# A helical minibinder against barstar

The binder covers a patch of *Micromonospora* barstar (barnase inhibitor) where a helix, strands and loops meet. Nonpolar side chains lie among arginines there, beside a loop rich in acidic residues. All structures and binding outcomes described here come from computation, not experiment.

Target sequence: MSASWVIDLDGDVDRATLGRLRAVLGLSEVGRLGDDWDELFGEVKRTIAGVSTNVGLWRDVDSRGWRLDIDLLAEPDDSDVQDLLAAVRAQVEAAGVQVASIASRR

Starting binder sequence: SSELNRLDAALIAELKKPLIGLEAQIAEILANNPPADPKAIEAIIDLQFQLLPLQDRIAEARKRIREREKEENQ

Co-folded model of the target and the binder:
Amino acid sequence: MSASWVIDLDGDVDRATLGRLRAVLGLSEVGRLGDDWDELFGEVKRTIAGVSTNVGLWRDVDSRGWRLDIDLLAEPDDSDVQDLLAAVRAQVEAAGVQVASIASRR
Amino acid sequence: SSELNRLDAALIAELKKPLIGLEAQIAEILANNPPADPKAIEAIIDLQFQLLPLQDRIAEARKRIREREKEENQ
């Protein structure tokens, strides 16, 4: 069973903060969906805490909030998922950004 | 209410003009550069930050139209 996780970031992400987030998370790609859709500010496939993931940094067009979308590319056990989420939270906080919420998306 | 919706629709149309121009610049950079080129990525991010206020104003105008239509349907 593959799962996706959404990490809502607290507060606005300015240009300098975006640079720090991209660096700590290792984001390398940018792209843009259609004109009325959320904006992608970075994406990477990487292993975090032993879990193969796809991590994307998005800005939501309606709420103007920032979020990470984490797609699990393998089926890790629950303890590996908790280690993954703790590692990502630590990386986000190292960039000077607080996490507002973490939720699974099914 | 129908007059205000018409004004907001006109505003959306005007904001889309510079938005389309910025999107075309991003597409040009993506088409003409290696996918992971750091200079291209920085240029795209700068353009993306210019898009955000236009998108925000469009979203606000669309929200006003939706809210007026909801009130008229009550």

The 74-residue binder makes most of its contacts through helix 2, with helix 1 reaching the target loop around Arg32. Each step applies one or more mutations to the template, meaning the best design so far, and is compared with it.

## The target loop and the face of helix 2

Predicted affinity after E23G stands far below that of the template. Binder Glu23, on helix 1, rests against target Arg32 and forms a salt bridge with it. With glycine, no reliable bound arrangement emerges. Losing the side chain removes that pairing, and glycine's flexibility may also loosen the helix.

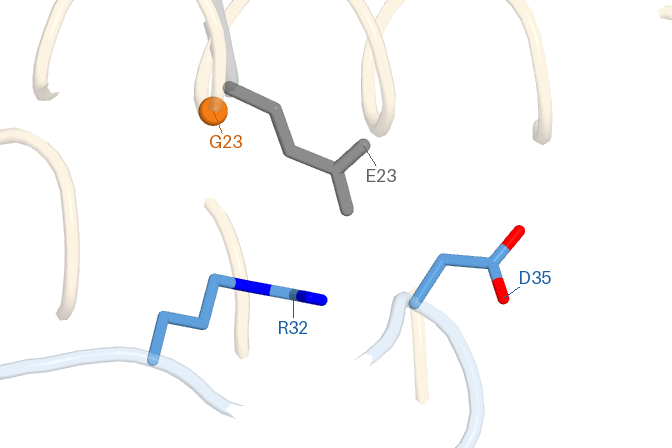
E23G overlaid on the template's pose, with the old side chain in gray, the new residue in orange and target Arg32 and Asp35 in blue. Only one of the repeated predictions is pictured each time, with dashes for its possible hydrogen bonds; only those that persist from model to model count as bonds in the text.

E23S/I45W/D56Q appears highly detrimental to modelled binding. In the template, binder Glu23 pairs with target Arg32, Ile45 nestles against target Arg15, Leu18, Arg22 and Val30, and Asp56 pairs with target Arg59 and Arg64. The variant cannot be placed with confidence. Lost charges or a crowding tryptophan could be responsible, but their effects cannot be separated.

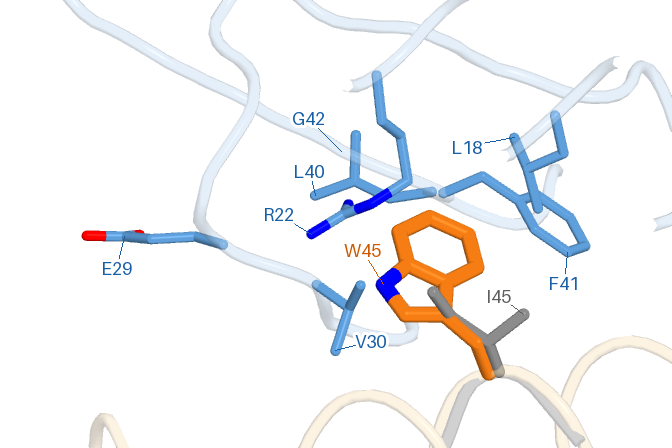
I45W overlaid on the template's pose, with target Leu18, Arg22, Val30 and Phe41 among the residues shown.

Following E42L, predicted binding is sharply reduced. Binder Glu42 forms a salt bridge with target Arg15, which uncharged leucine cannot replace. That loss may be why the variant finds no convincing position on the target.

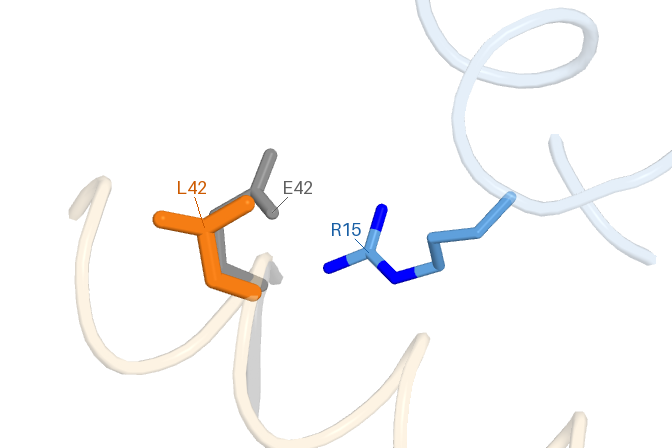
E42L overlaid on the template's pose, beside target Arg15.

For the L52V variant, the computed strength of binding shrinks greatly. Binder Leu52 lies against Phe41 and Arg59 on the target's strands. Valine is also nonpolar, but it is shorter and less suited to a helix, so it may fail to reach them. The variant's placement is too uncertain to confirm this.

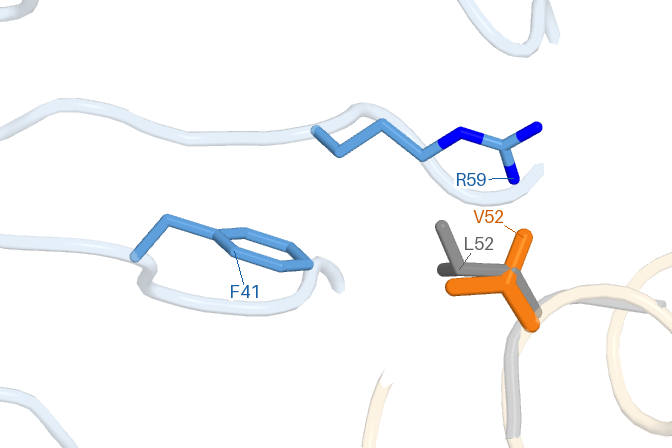
L52V overlaid on the template's pose, with target Phe41 and Arg59.

If you make F49Y, expected binding goes far down. Binder Phe49 fits among target Asp14, Arg15, Leu18 and Phe41, whereas tyrosine yields no dependable complex. Its added hydroxyl probably lacks either room or a hydrogen-bond partner.

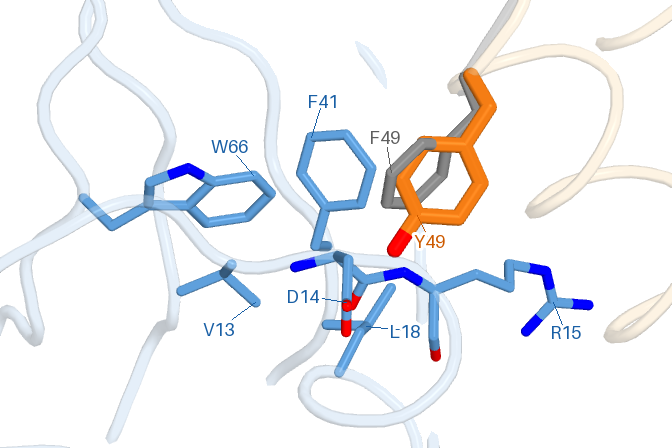
F49Y overlaid on the template's pose, with target neighbors including Asp14, Arg15, Leu18 and Phe41.

Modelled affinity after D56Y stands far below the template's. A bulky, neutral ring replaces the binder carboxylate that pairs with target Arg59 and Arg64, and the docking becomes uncertain. These arginines seem to prefer a compact acid. The starting design remains the template.

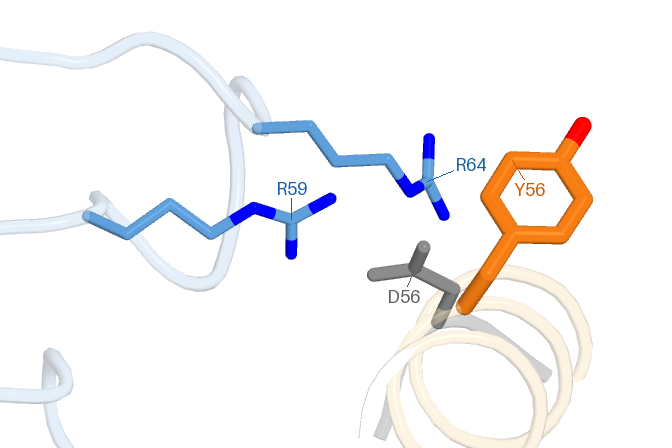
D56Y overlaid on the template's pose, with target Arg59 and Arg64.

## Helix 1 along the target loop

E23R appears highly beneficial to predicted binding and is carried forward. Where binder Glu23 pairs with target Arg32, Arg23 instead forms a salt bridge with target Glu39, leans on Asp35 and hydrogen-bonds to the backbone of Gly34 and Asp35. The long, positive side chain likely suits this acidic stretch better than glutamate does, while glycine offers it no side chain at all. An existing salt bridge, then, need not be the best use of a position.

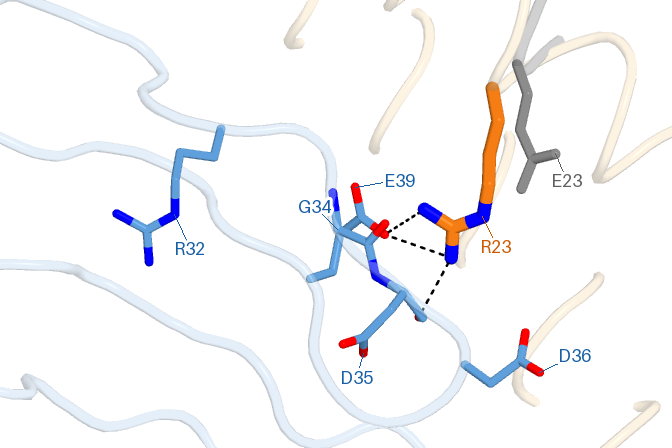
E23R with target Arg32, Gly34, Asp35, Asp36 and Glu39.

Following L30M, computed binding is enhanced, and Met30 joins Arg23 in the template. Binder Leu30 only grazes target Gly31 and Leu33, whereas methionine settles against target Arg32. Its longer, flexible chain plausibly reaches the nonpolar stem of that arginine.

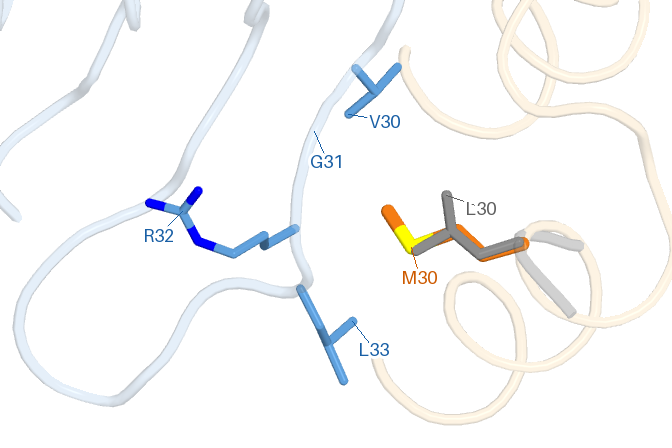
L30M with target Val30, Gly31, Arg32 and Leu33.

## Along the length of helix 2

For the L52N variant, predicted binding strength shrinks drastically. The binder gives up the leucine covering target Phe41 and Arg59 and has no trustworthy bound position. Polar asparagine and nonpolar valine both fare badly here, suggesting that leucine's shape matters and that being nonpolar is not enough.

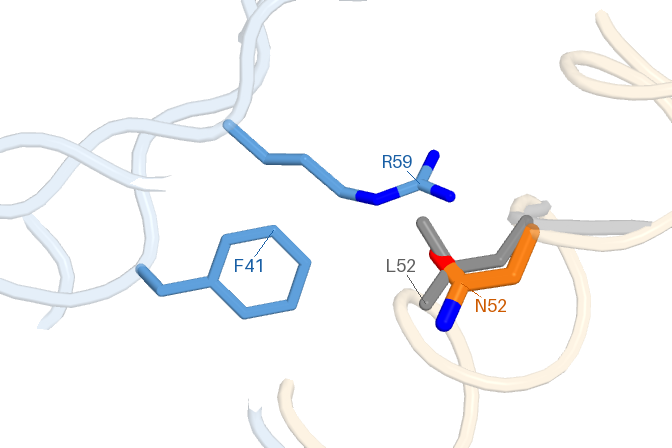
L52N overlaid on the template's pose, with target Phe41 and Arg59.

If you make Q55N, modelled binding goes down. Binder Gln55 hydrogen-bonds to target Glu39 and touches Val61, while the shorter asparagine bonds to target Asp38. The change spreads: binder Arg23 trades its backbone hydrogen bonds and Glu39 pairing for salt bridges to target Asp35 and Asp38, and binder Ile45 gains contact with target Val30. The new contacts apparently do not make up for the old network, so Gln55 stays.

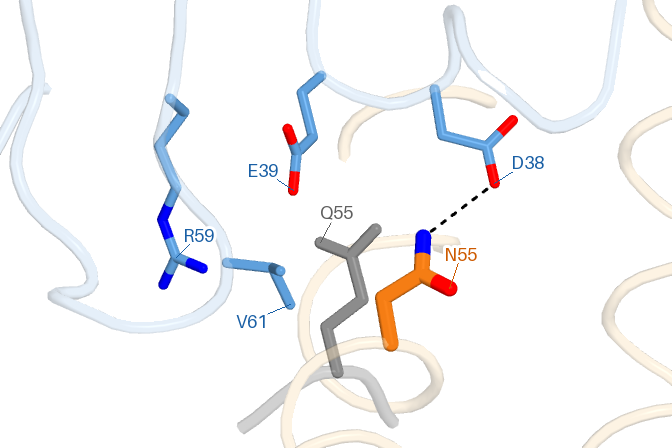
Q55N with target Asp38, Glu39, Arg59 and Val61.

Expected affinity after E42W stands far below that of the template. Binder Glu42 again gives up the charge that pairs with target Arg15, and no credible complex results. With leucine and tryptophan alike, nonpolar bulk seems a poor substitute for the acid.

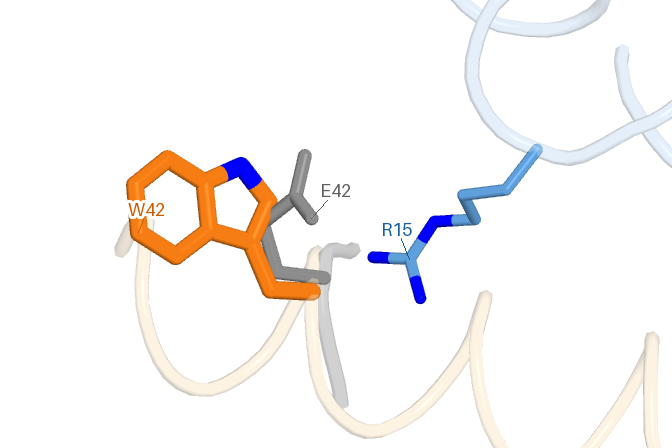
E42W overlaid on the template's pose, beside target Arg15.

K63D appears detrimental to computed binding and is not kept. Neither lysine nor aspartate at binder position 63 holds a lasting contact with the target. Elsewhere, binder Pro35 loses touch with target Glu29, while target Arg64 loses its salt bridge to binder Asp56 and its packing against Asp60. The charge reversal may act indirectly, perhaps by unsettling an already acidic part of the helix.

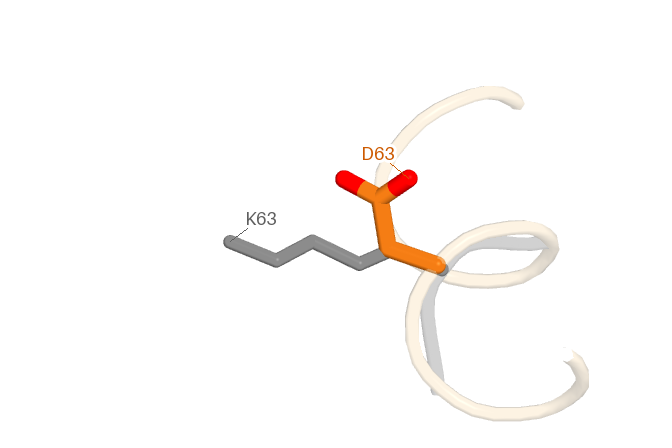
K63D, with no target residue near enough to be drawn.

## Around target Phe41 and the charged flanks

Following E42D/Q48L/E60D, predicted binding is enhanced, and all three mutations enter the template. Binder Asp42 keeps the salt bridge to target Arg15, and Asp60 keeps the one to target Arg64, though without glutamate's packing. Binder Leu48 stays against target Phe41 but gives up glutamine's hydrogen bonds to Glu39 and the Leu40 backbone. Binder Arg23 also loses its bond to target Gly34.

A nonpolar neighbor for Phe41 and shorter, less mobile acids could outweigh those losses, but this step cannot credit any one mutation.

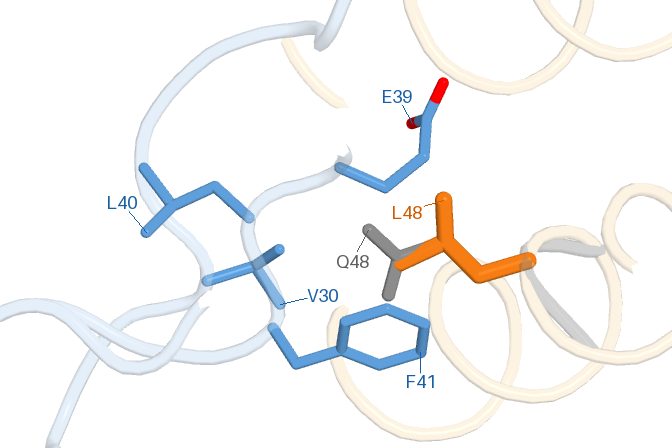
Q48L with target Val30, Glu39, Leu40 and Phe41.

For the R23M/L48P/D56P variant, modelled binding strength shrinks severely. The mutations remove the binder's positive charge near target Asp35 and Glu39, its leucine on target Phe41, and its acid at target Arg59 and Arg64. No reliable placement remains. Two prolines probably disrupt helix 2 as well, though the damage cannot be assigned to a single change.

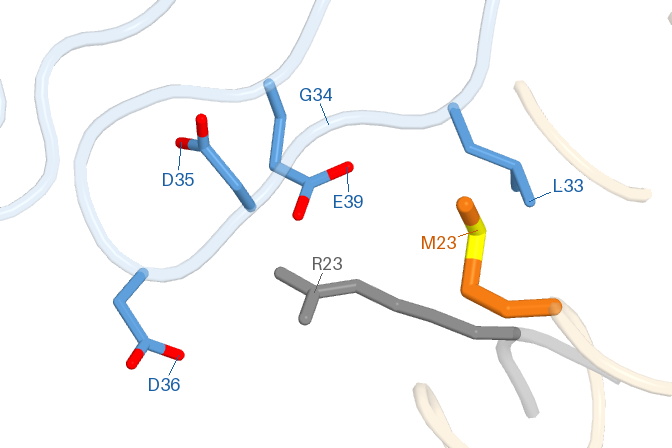
R23M overlaid on the template's pose, with target Leu33, Gly34, Asp35, Asp36 and Glu39.

If you make D42E, expected binding goes down steeply. Binder Asp42 pairs with target Arg15, but the glutamate variant cannot be confidently docked despite having the same charge. Glu42 makes that very salt bridge in earlier templates, so the contacts do not explain the result. Aspartate is favored alongside Leu48 and Asp60, which suggests that the best length here depends on the rest of the binder.

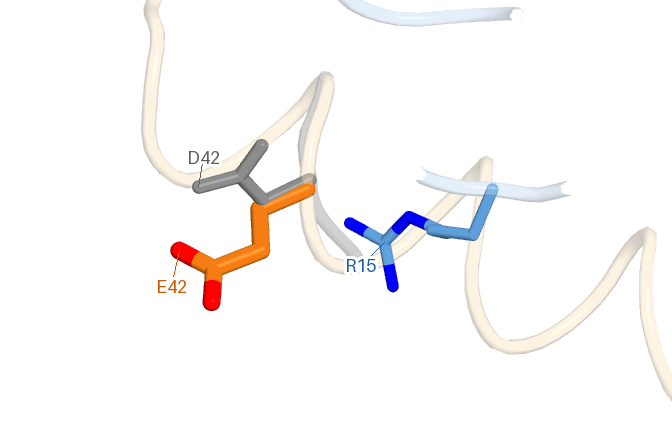
D42E overlaid on the template's pose, beside target Arg15.

Predicted affinity after K63D, now made in the updated template, stands below that template's. Binder position 63 again has no stable target partner before or after, and binder Arg23 even regains its hydrogen bond to the target's Gly34 backbone. The contacts leave this decline unexplained, and Lys63 stays.

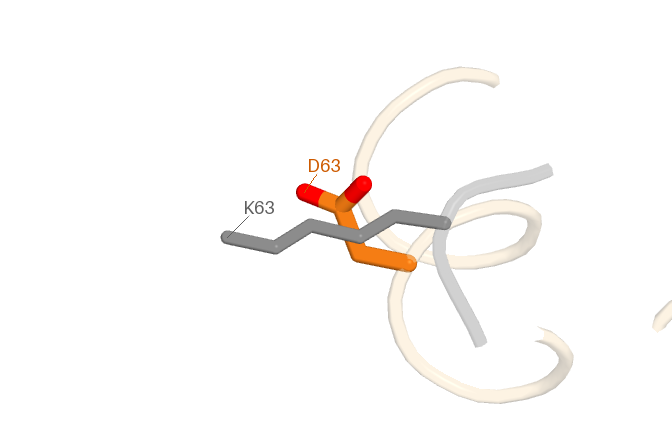
K63D in the updated template, with no target residue close enough to show.

## The whole interface

The best design carries E23R/L30M/E42D/Q48L/E60D and is predicted to bind far better than the start, with a confidently modelled interface.

Final binder sequence: SSELNRLDAALIAELKKPLIGLRAQIAEIMANNPPADPKAIDAIIDLLFQLLPLQDRIADARKRIREREKEENQ

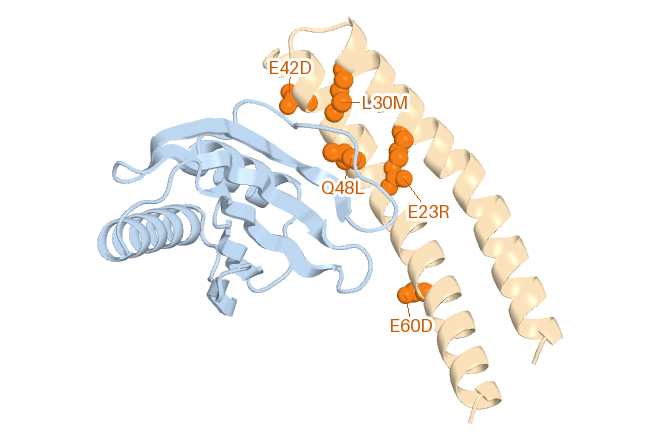
The final complex, with the target in pale blue, the binder in pale orange and the side chains that differ from the start as orange spheres.

The predictions favor a nonpolar center on binder helix 2, where Ile45, Leu48, Phe49 and Leu52 cover the area around target Leu18 and Phe41. Fit seems important: phenylalanine is preferred to tyrosine at 49, and leucine to valine or asparagine at 52. Acids flank this center, with binder Asp42 and Asp46 facing target Arg15, Asp56 facing target Arg59 and Arg64, and Asp60 also facing Arg64. Leu48 and Asp60 are supported only as part of a combination, and Asp46 only by its contacts.

Along the target's loop and the adjoining Glu39, the predictions favor long binder side chains: a positive arginine at 23, a flexible methionine at 30 and a hydrogen-bonding glutamine at 55. They disfavor glycine at 23, bulky neutral replacements for the acids at 42 and 56, glutamate at 42 once Leu48 and Asp60 are present, and aspartate in place of Lys63. Tryptophan at 45 and prolines in helix 2 also look worth avoiding, although they appear only alongside other mutations.